Engineer: The target is an alkylmercury lyase family protein from Haloarculaceae.

Target sequence: MADINIEPSELGLELALEQFRLPDDVAAGLGDLYGTTPPDTAAAWVEMLRDRKHESDGEPPSVADLCTTDDGAHAFVGEDRSQSYICVLDPLVVPFLTDMPGTVRSTTPERGTTVEITLGPAGVEYSHPDAVVSLGVADEVDCASCTSIEETYEHTCPYIHVFEDEAEYETWAAETDAATTSVPVETGVALAGGLAENLFGLAS

Starting minibinder: HHHHDEERARRRREFRVGILRSMRATSAEAFEAALARDREEARARGESEEEFEELARESVERAERILRHVDAKIEAILAQQ

Backbone model:
Amino acid sequence: MADINIEPSELGLELALEQFRLPDDVAAGLGDLYGTTPPDTAAAWVEMLRDRKHESDGEPPSVADLCTTDDGAHAFVGEDRSQSYICVLDPLVVPFLTDMPGTVRSTTPERGTTVEITLGPAGVEYSHPDAVVSLGVADEVDCASCTSIEETYEHTCPYIHVFEDEAEYETWAAETDAATTSVPVETGVALAGGLAENLFGLAS
Amino acid sequence: HHHHDEERARRRREFRVGILRSMRATSAEAFEAALARDREEARARGESEEEFEELARESVERAERILRHVDAKIEAILAQQ
């Protein structure tokens, strides 16, 4: 049977999350992390993350919840400022939350290649068109002790990277104690847009 | 002062429309490439064009619906002018 491989996540932010399927092993790991039935879509994952944030401190997610750092592999570079982040997805969310153009710059974990993704009114430009973005969840999750949003982030954020291509991802994944998947970099950008609209709710 | 606020709003709309158009173009190209690939594979299996089009119908309709959704988002943003 013919099977069209286009993912709806590349087309529309809200619809993309509902139609973005998580592989069984990633979904199972997330289910263990949140203490729930495994989420089978990115939309289900976003709802679980939103619920965990509410349980943790009663506040909706905001730009302040993005995992910043003073030095790291992933940065958002705007007109007059830059900020480093723990994972590659958070800086991709920034332009969608702020509606301001900028460049996400990320160093890949195996080869040390600098990948740049530029978002602006002319659209999205990729320094490495074959790049992929990983998602993942740590293998060793004990949900009995995973009650805070910070513990949730500790078990997912270290596994969210960009890679120069699928081959680099596969090398990294083989060495990593996590259930992971990769998506085309375009899909990673669509996920970031979906997170901005559906998790943070501040893009207007 | 109000002109500055209007200018920022215009730039934000331009940013969002630009991103949406870029994602739409990329997705439409990927869809067409996937469809062309699947048609070629179906031909290699000996399937007729009619058989392929029937099997692909639901996927094509889904893709078209998604692209129309993106187009509606773009139109809604532009209507804010």
């Amino acid at each position: 049977m013919a099977d069209i491989n286009i993912e709806p996540s590349e087309l529309g932010l809200e619809l993309a999350l509902e139609q973005f399927r998580l592989p069984d092993d990633v979904a199972a790991g997330l289910g263990d992390l949140y203490g729930t039935t495994p989420p089978d879509t990115a939309a289900a994952w976003v709802e679980m993350l939103r619920d965990r944030k509410h349980e943790s401190d009663g506040e909706p997610p905001s730009v302040a919840d993005l995992c910043t750092t003073d030095d790291g592999a992933h940065a958002f570079v705007g007109e007059d400022r830059s900020q480093s982040y723990i994972c590659v997805l958070d800086p991709l969310v920034v332009p969608f939350l702020t509606d301001m153009p900028g460049t996400v710059r990320s160093t890949t974990p195996e080869r040390g290649t600098t990948v740049e993704i530029t978002l602006g009114p002319a659209g999205v430009e990729y320094s490495h068109p074959d790049a992929v973005v990983s998602l993942g969840v740590a293998d060793e999750v004990d949900c009995a002790s995973c009650t805070s949003i910070e513990e949730t982030y500790e078990h997912t954020c270290p596994y969210i990277h960009v890679f120069e291509d699928e081959a680099e991802y596969e090398t990294w994944a083989a060495e990593t104690d996590a259930a992971t998947t990769s998506v085309p970099v375009e899909t990673g950008v669509a996920l970031a847009g979906g997170l901005a609209e559906n998790l943070f709710g501040l893009a207007s | 002062h109000h002109h500055h606020d209007e200018e920022r709003a215009r730039r934000r709309r331009e940013f969002r429309v630009g991103i949406l158009r870029s994602m739409r173009a990329t997705s439409a190209e990927a869809f067409e490439a996937a469809l062309a690939r699947d048609r070629e594979e179906a031909r290699a299996r000996g399937e007729s064009e009619e058989e392929f089009e029937e099997l692909a119908r639901e996927s094509v309709e889904r893709a078209e619906r998604i692209l129309r959704h993106v187009d509606a988002k773009i139109e809604a943003i532009l209507a804010q002018q």

Analyst: Every structure here, and every verdict on binding, is computed rather than measured.

Engineer: The first round is F15V/R16I, in the binder's first helix. The starting design has no reliable pose, so neither old residue has known contacts. Is this an improvement or a regression?

Analyst: Neither; predicted binding is on par, and the starting design stays. Val15 rests against target Pro95 and Gly120, and Ile16 against target Phe96. Nonpolar side chains suit that patch, but these contacts bring no net gain.

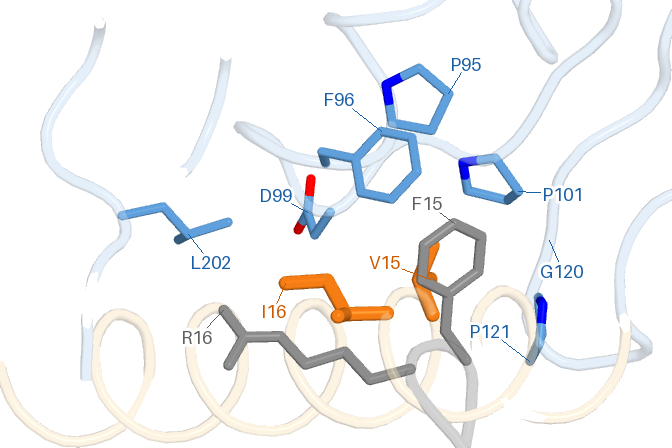
F15V/R16I near target Pro95, Phe96 and Gly120, with old side chains gray, new ones orange and target residues blue. Here and below, any dashes link polar atoms that lie close in one sampled model; the text goes by what most predictions agree on, which may be fewer bonds.

Engineer: Imagine L67R/K73S, in the second helix, where the old contacts are also unknown. How would affinity compare?

Analyst: Predicted affinity is roughly unchanged. The pair removes a hydrophobic side chain and relocates a positive charge, but the binder still finds no convincing placement.

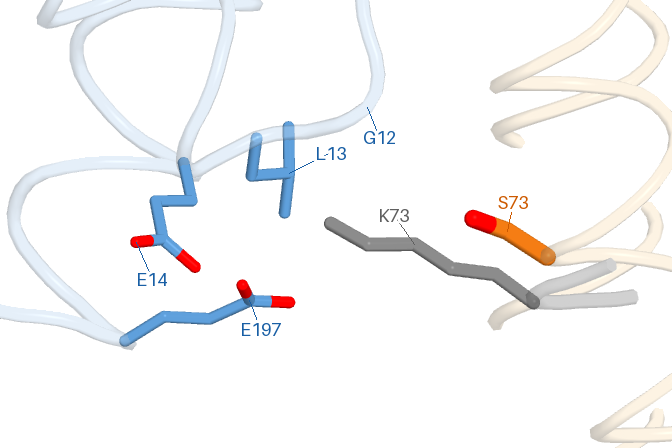
K73S with target Gly12, Leu13 and Glu14.

Engineer: A30R/F31Y changes two first-helix residues with no assigned partners. Which way does binding move?

Analyst: Neither way, in the prediction. The pose stays uncertain. Tyrosine retains the aromatic ring, which may make it a mild replacement.

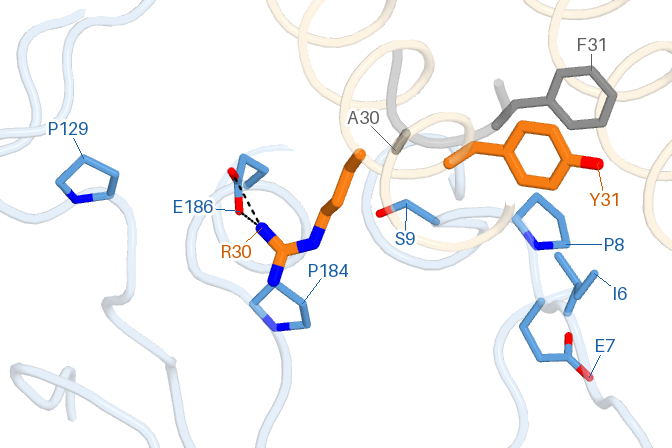
A30R/F31Y with target Ile6, Pro8 and Glu186.

Engineer: Can F15L/I19F, again at first-helix sites without established contacts, be regarded as beneficial?

Analyst: No, it is predicted to be detrimental. No dependable pose emerges to explain why. Both sites remain hydrophobic, so shape may matter as well as greasiness.

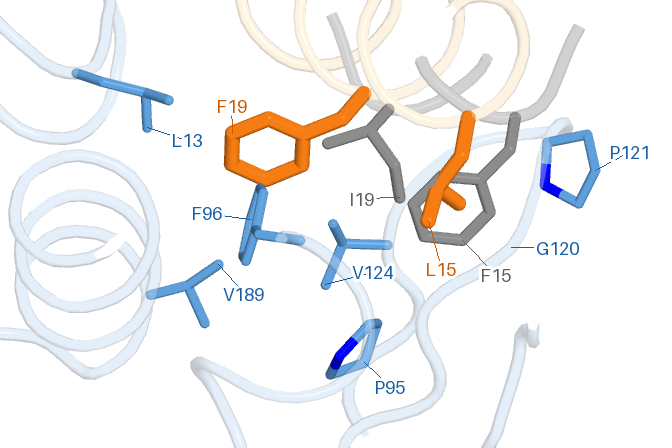
F15L/I19F with target Pro95, Phe96 and Val124.

Engineer: Is R16E/I19L an improvement or a regression? What the binder's Arg16 and Ile19 touch is still unknown.

Analyst: A predicted regression, with the placement unresolved. The target is rich in acidic residues, so turning a positive charge negative could hurt, though the altered branching at position 19 could too.

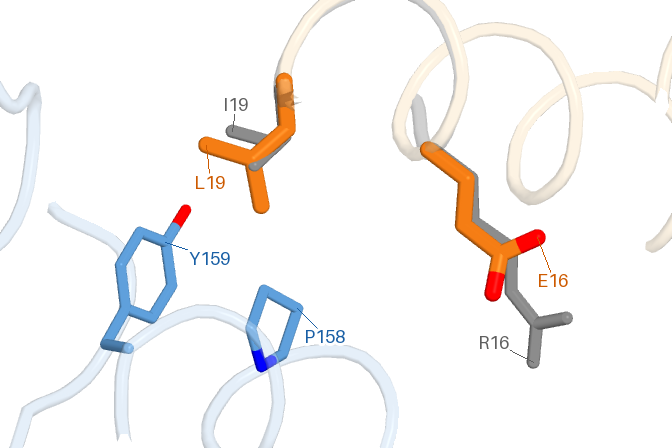
R16E/I19L with target Pro158 and Tyr159, the old binder laid onto the new pose.

Engineer: Suppose S22V/S27L replaces two first-helix serines whose partners are undefined. How would affinity compare?

Analyst: It is expected to be lower. Both hydroxyls give way to larger nonpolar groups, possibly costing hydrogen bonds, but there is no trustworthy pose to check.

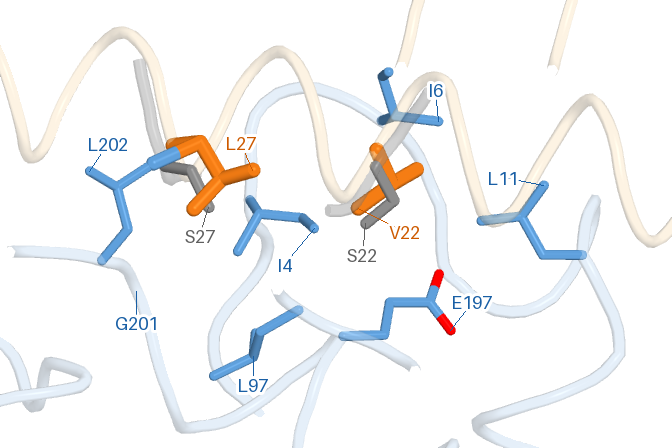
S22V/S27L with target Ile6, Leu11 and Leu202, the old binder laid onto the new pose.

Engineer: For E14G/F15R, at neighboring binder positions with no settled contacts, what is the direction of change?

Analyst: Downward: modelled binding deteriorates, and no clear pose forms. Glycine can loosen a helix, and arginine puts a charge where a hydrophobic ring was. Either might be responsible.

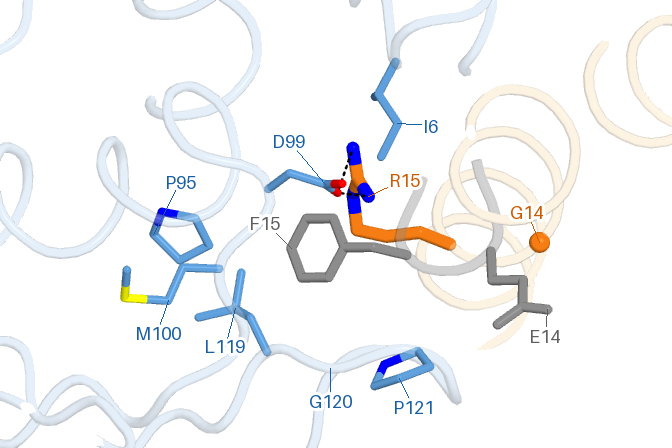
E14G/F15R with target Pro95, Asp99 and Met100.

Engineer: F52Y/R62F alters the second helix, where neither residue has a known partner. Is it beneficial?

Analyst: No, it is inconsequential in the prediction. Adding a hydroxyl at one site and trading a charge for a ring at the other leaves the docking undecided.

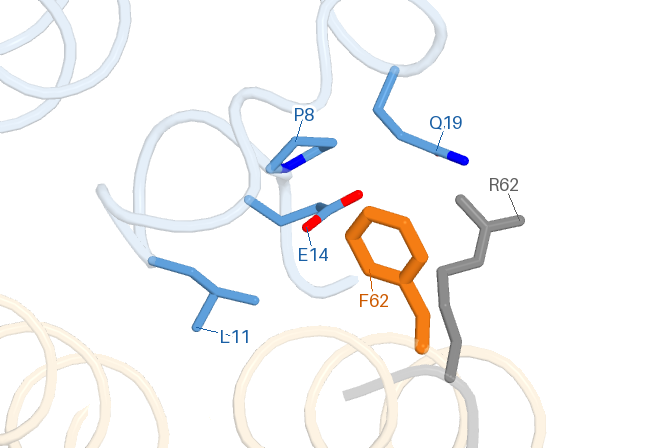
R62F with target Leu11, Glu14 and Gln19.

Engineer: A30K/S59A changes one small residue in each helix, both without mapped contacts. Improvement or regression?

Analyst: Neither; computed binding is level, and the pose remains doubtful. Position 30 has now taken two positive residues without apparent benefit, so simply adding charge opposite to the target's seems insufficient.

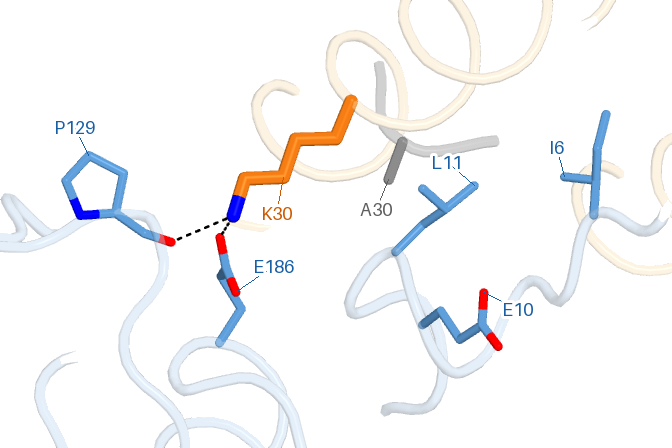
A30K with target Glu10, Leu11 and Glu186.

Engineer: Picture a version differing only by S22V/F31L, at first-helix positions whose contacts remain unknown. How would affinity compare?

Analyst: Predicted affinity is lower, with no credible pose. Both variants carrying Val22 fall back, which casts suspicion on it, although each has a second substitution.

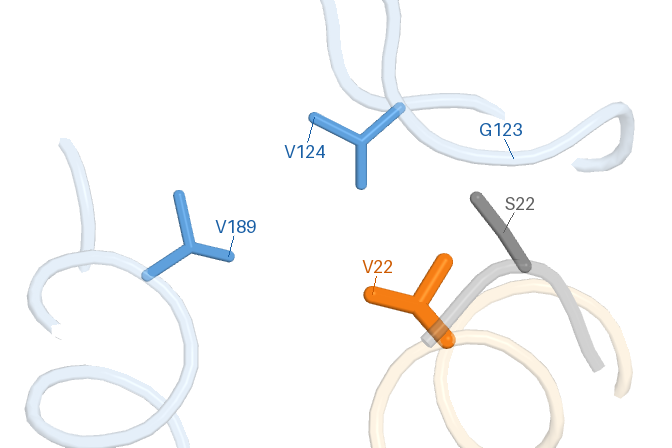
S22V with target Gly123, Val124 and Val189.

Engineer: S22G/F31E revisits those same unplaced residues. Which way does binding go?

Analyst: Downward in the model, again without a firm placement. Every variant lacking Ser22 has fared worse, and position 31 has held level only with an aromatic ring. Both preferences are plausible, but these pairs cannot separate them.

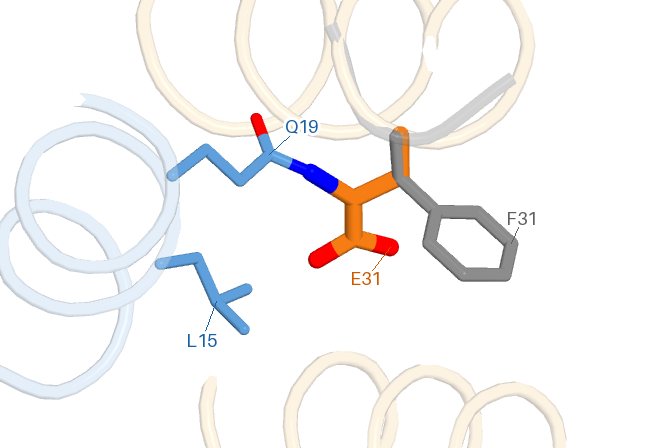
F31E with target Leu15 and Gln19, the old binder laid onto the new pose.

Engineer: Is I19V/L55H beneficial? It takes one hydrophobic residue from each helix, neither with defined contacts.

Analyst: No, it is predicted to make no real difference, and the pose is still uncertain. Valine shares isoleucine's branching near the backbone, unlike the phenylalanine and leucine tried earlier, which may explain the tolerance.

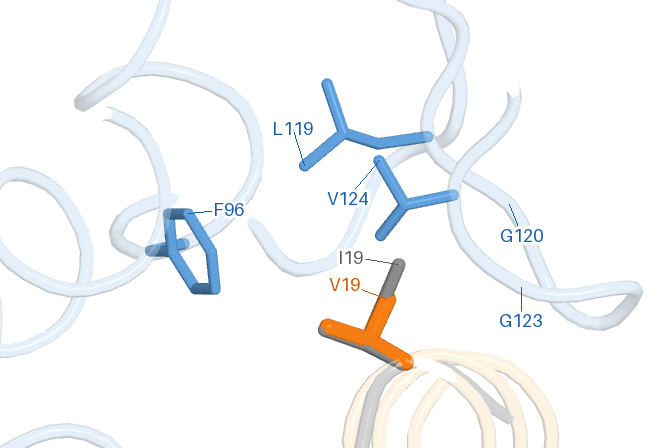
I19V with target Phe96, Leu119 and Val124.

Engineer: A34G/D38L lies farther along the first helix, where the old residues have no identified partners. Improvement or regression?

Analyst: A predicted improvement, and it becomes the best design so far. Leu38 packs against target Ile6, while Gly34 grazes target Glu10 and Leu11. Replacing an acid with leucine plausibly suits that nonpolar neighbor, and glycine may allow a closer approach, but neither substitution is tested alone.

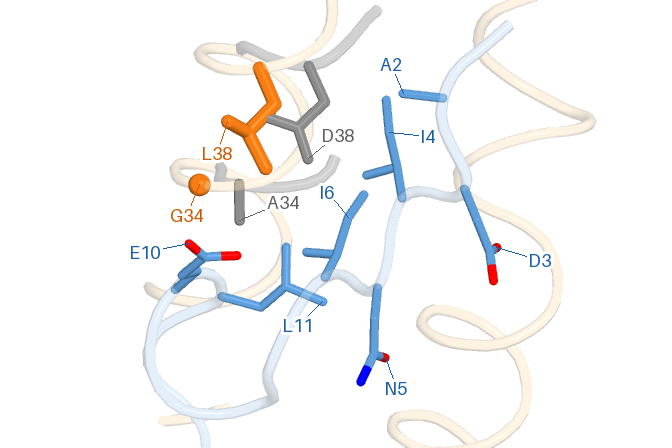
A34G/D38L with target Ile6, Glu10 and Leu11.

Engineer: Imagine adding E14A/L55E to that design. The binder's Glu14 brushes target Pro121, and its Leu55 rests on target Met1 and Ile4. How would affinity compare?

Analyst: Predicted affinity drops and the pose becomes unreliable, so neither substitution is kept. Glutamate is probably a poor match for those hydrophobic residues. Histidine was tolerated at 55, but in a design with no settled pose to lose. Ala14 could also contribute.

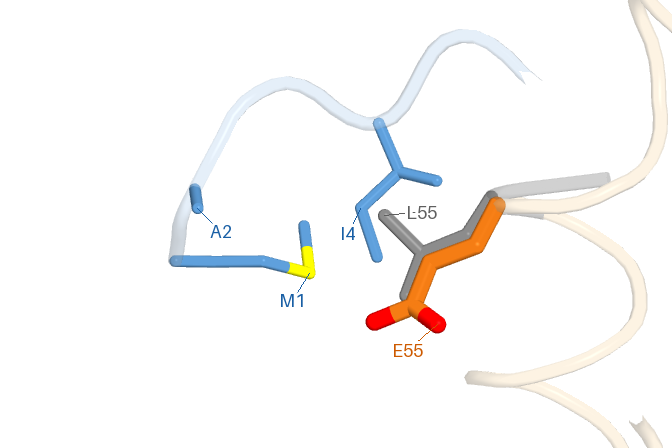
L55E with target Met1, Ala2 and Ile4, the variant laid onto the earlier design's pose.

Engineer: Now E14A/T26I goes onto the best design so far. Binder Glu14 lightly contacts target Pro121, and binder Thr26 lies against target Glu186. What is the direction of change?

Analyst: Upward, and the predicted gain is large, so both are kept. Ala14 still only skims Pro121, and Ile26 still packs against Glu186, but the pose shifts. Binder Arg11 and Arg16 gain salt bridges to target Glu79 and Asp99, and binder Leu20 meets target Leu11. Binder Ile19 loses its packing on target Gly123 and Val124, and binder Ser22 its packing on Gly123.

The substituted sites' own contacts hardly explain this. Removing an acid may help the arginines approach an acidic surface, and isoleucine may fit better along the glutamate's carbon chain. Since Ala14 appears in both this round and the previous one, Glu55 looks the likelier cause of that setback.

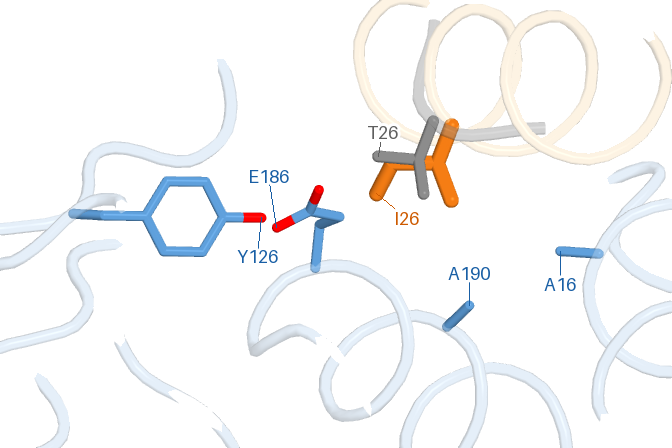
T26I with target Ala16, Tyr126 and Glu186, the old binder laid onto the new pose.

Engineer: Which design comes out best overall?

Analyst: The one carrying E14A/T26I/A34G/D38L, with a confidently modelled interface and far better predicted binding than the start.

Its sequence: HHHHDEERARRRRAFRVGILRSMRAISAEAFEAGLARLREEARARGESEEEFEELARESVERAERILRHVDAKIEAILAQQ

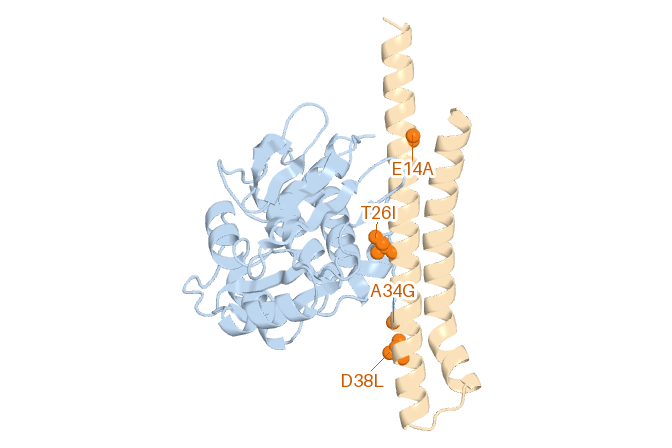
The whole final complex, with the target pale blue, the binder pale orange and side chains differing from the start as orange spheres.

Engineer: What does this target want from a binder?

Analyst: The predictions favor a hydrophobic first-helix face bordered by positive charges. Binder Phe15 lies against target Pro95, Asp99, Met100, Pro101, Leu119 and Gly120. Binder Ile19, Leu20 and Met23 cover a patch formed by target Leu11, Leu13, Phe96 and Leu119, while binder Ile26 and Ala30 meet target Glu186 and Ala16. Arginines at 11 and 16 pair with target Glu79 and Asp99. Small hydroxyl side chains suit 22 and 27, where the serines hydrogen-bond to the backbone of target Val124 and Gly12.

On the second helix, nonpolar Ala63, Ile66 and Leu67 gather around target Leu15, and Arg62 and Lys73 form salt bridges with target Glu18 and Glu10. Gly34 and Leu38 accompany the earlier gain, although neither features in the final interface.

The predictions discourage acids at binder positions 16, 31 and 55, leucine or arginine at 15, leucine or phenylalanine at 19, and replacing Ser22. Each warning comes from paired substitutions without a reliable pose, so each remains tentative.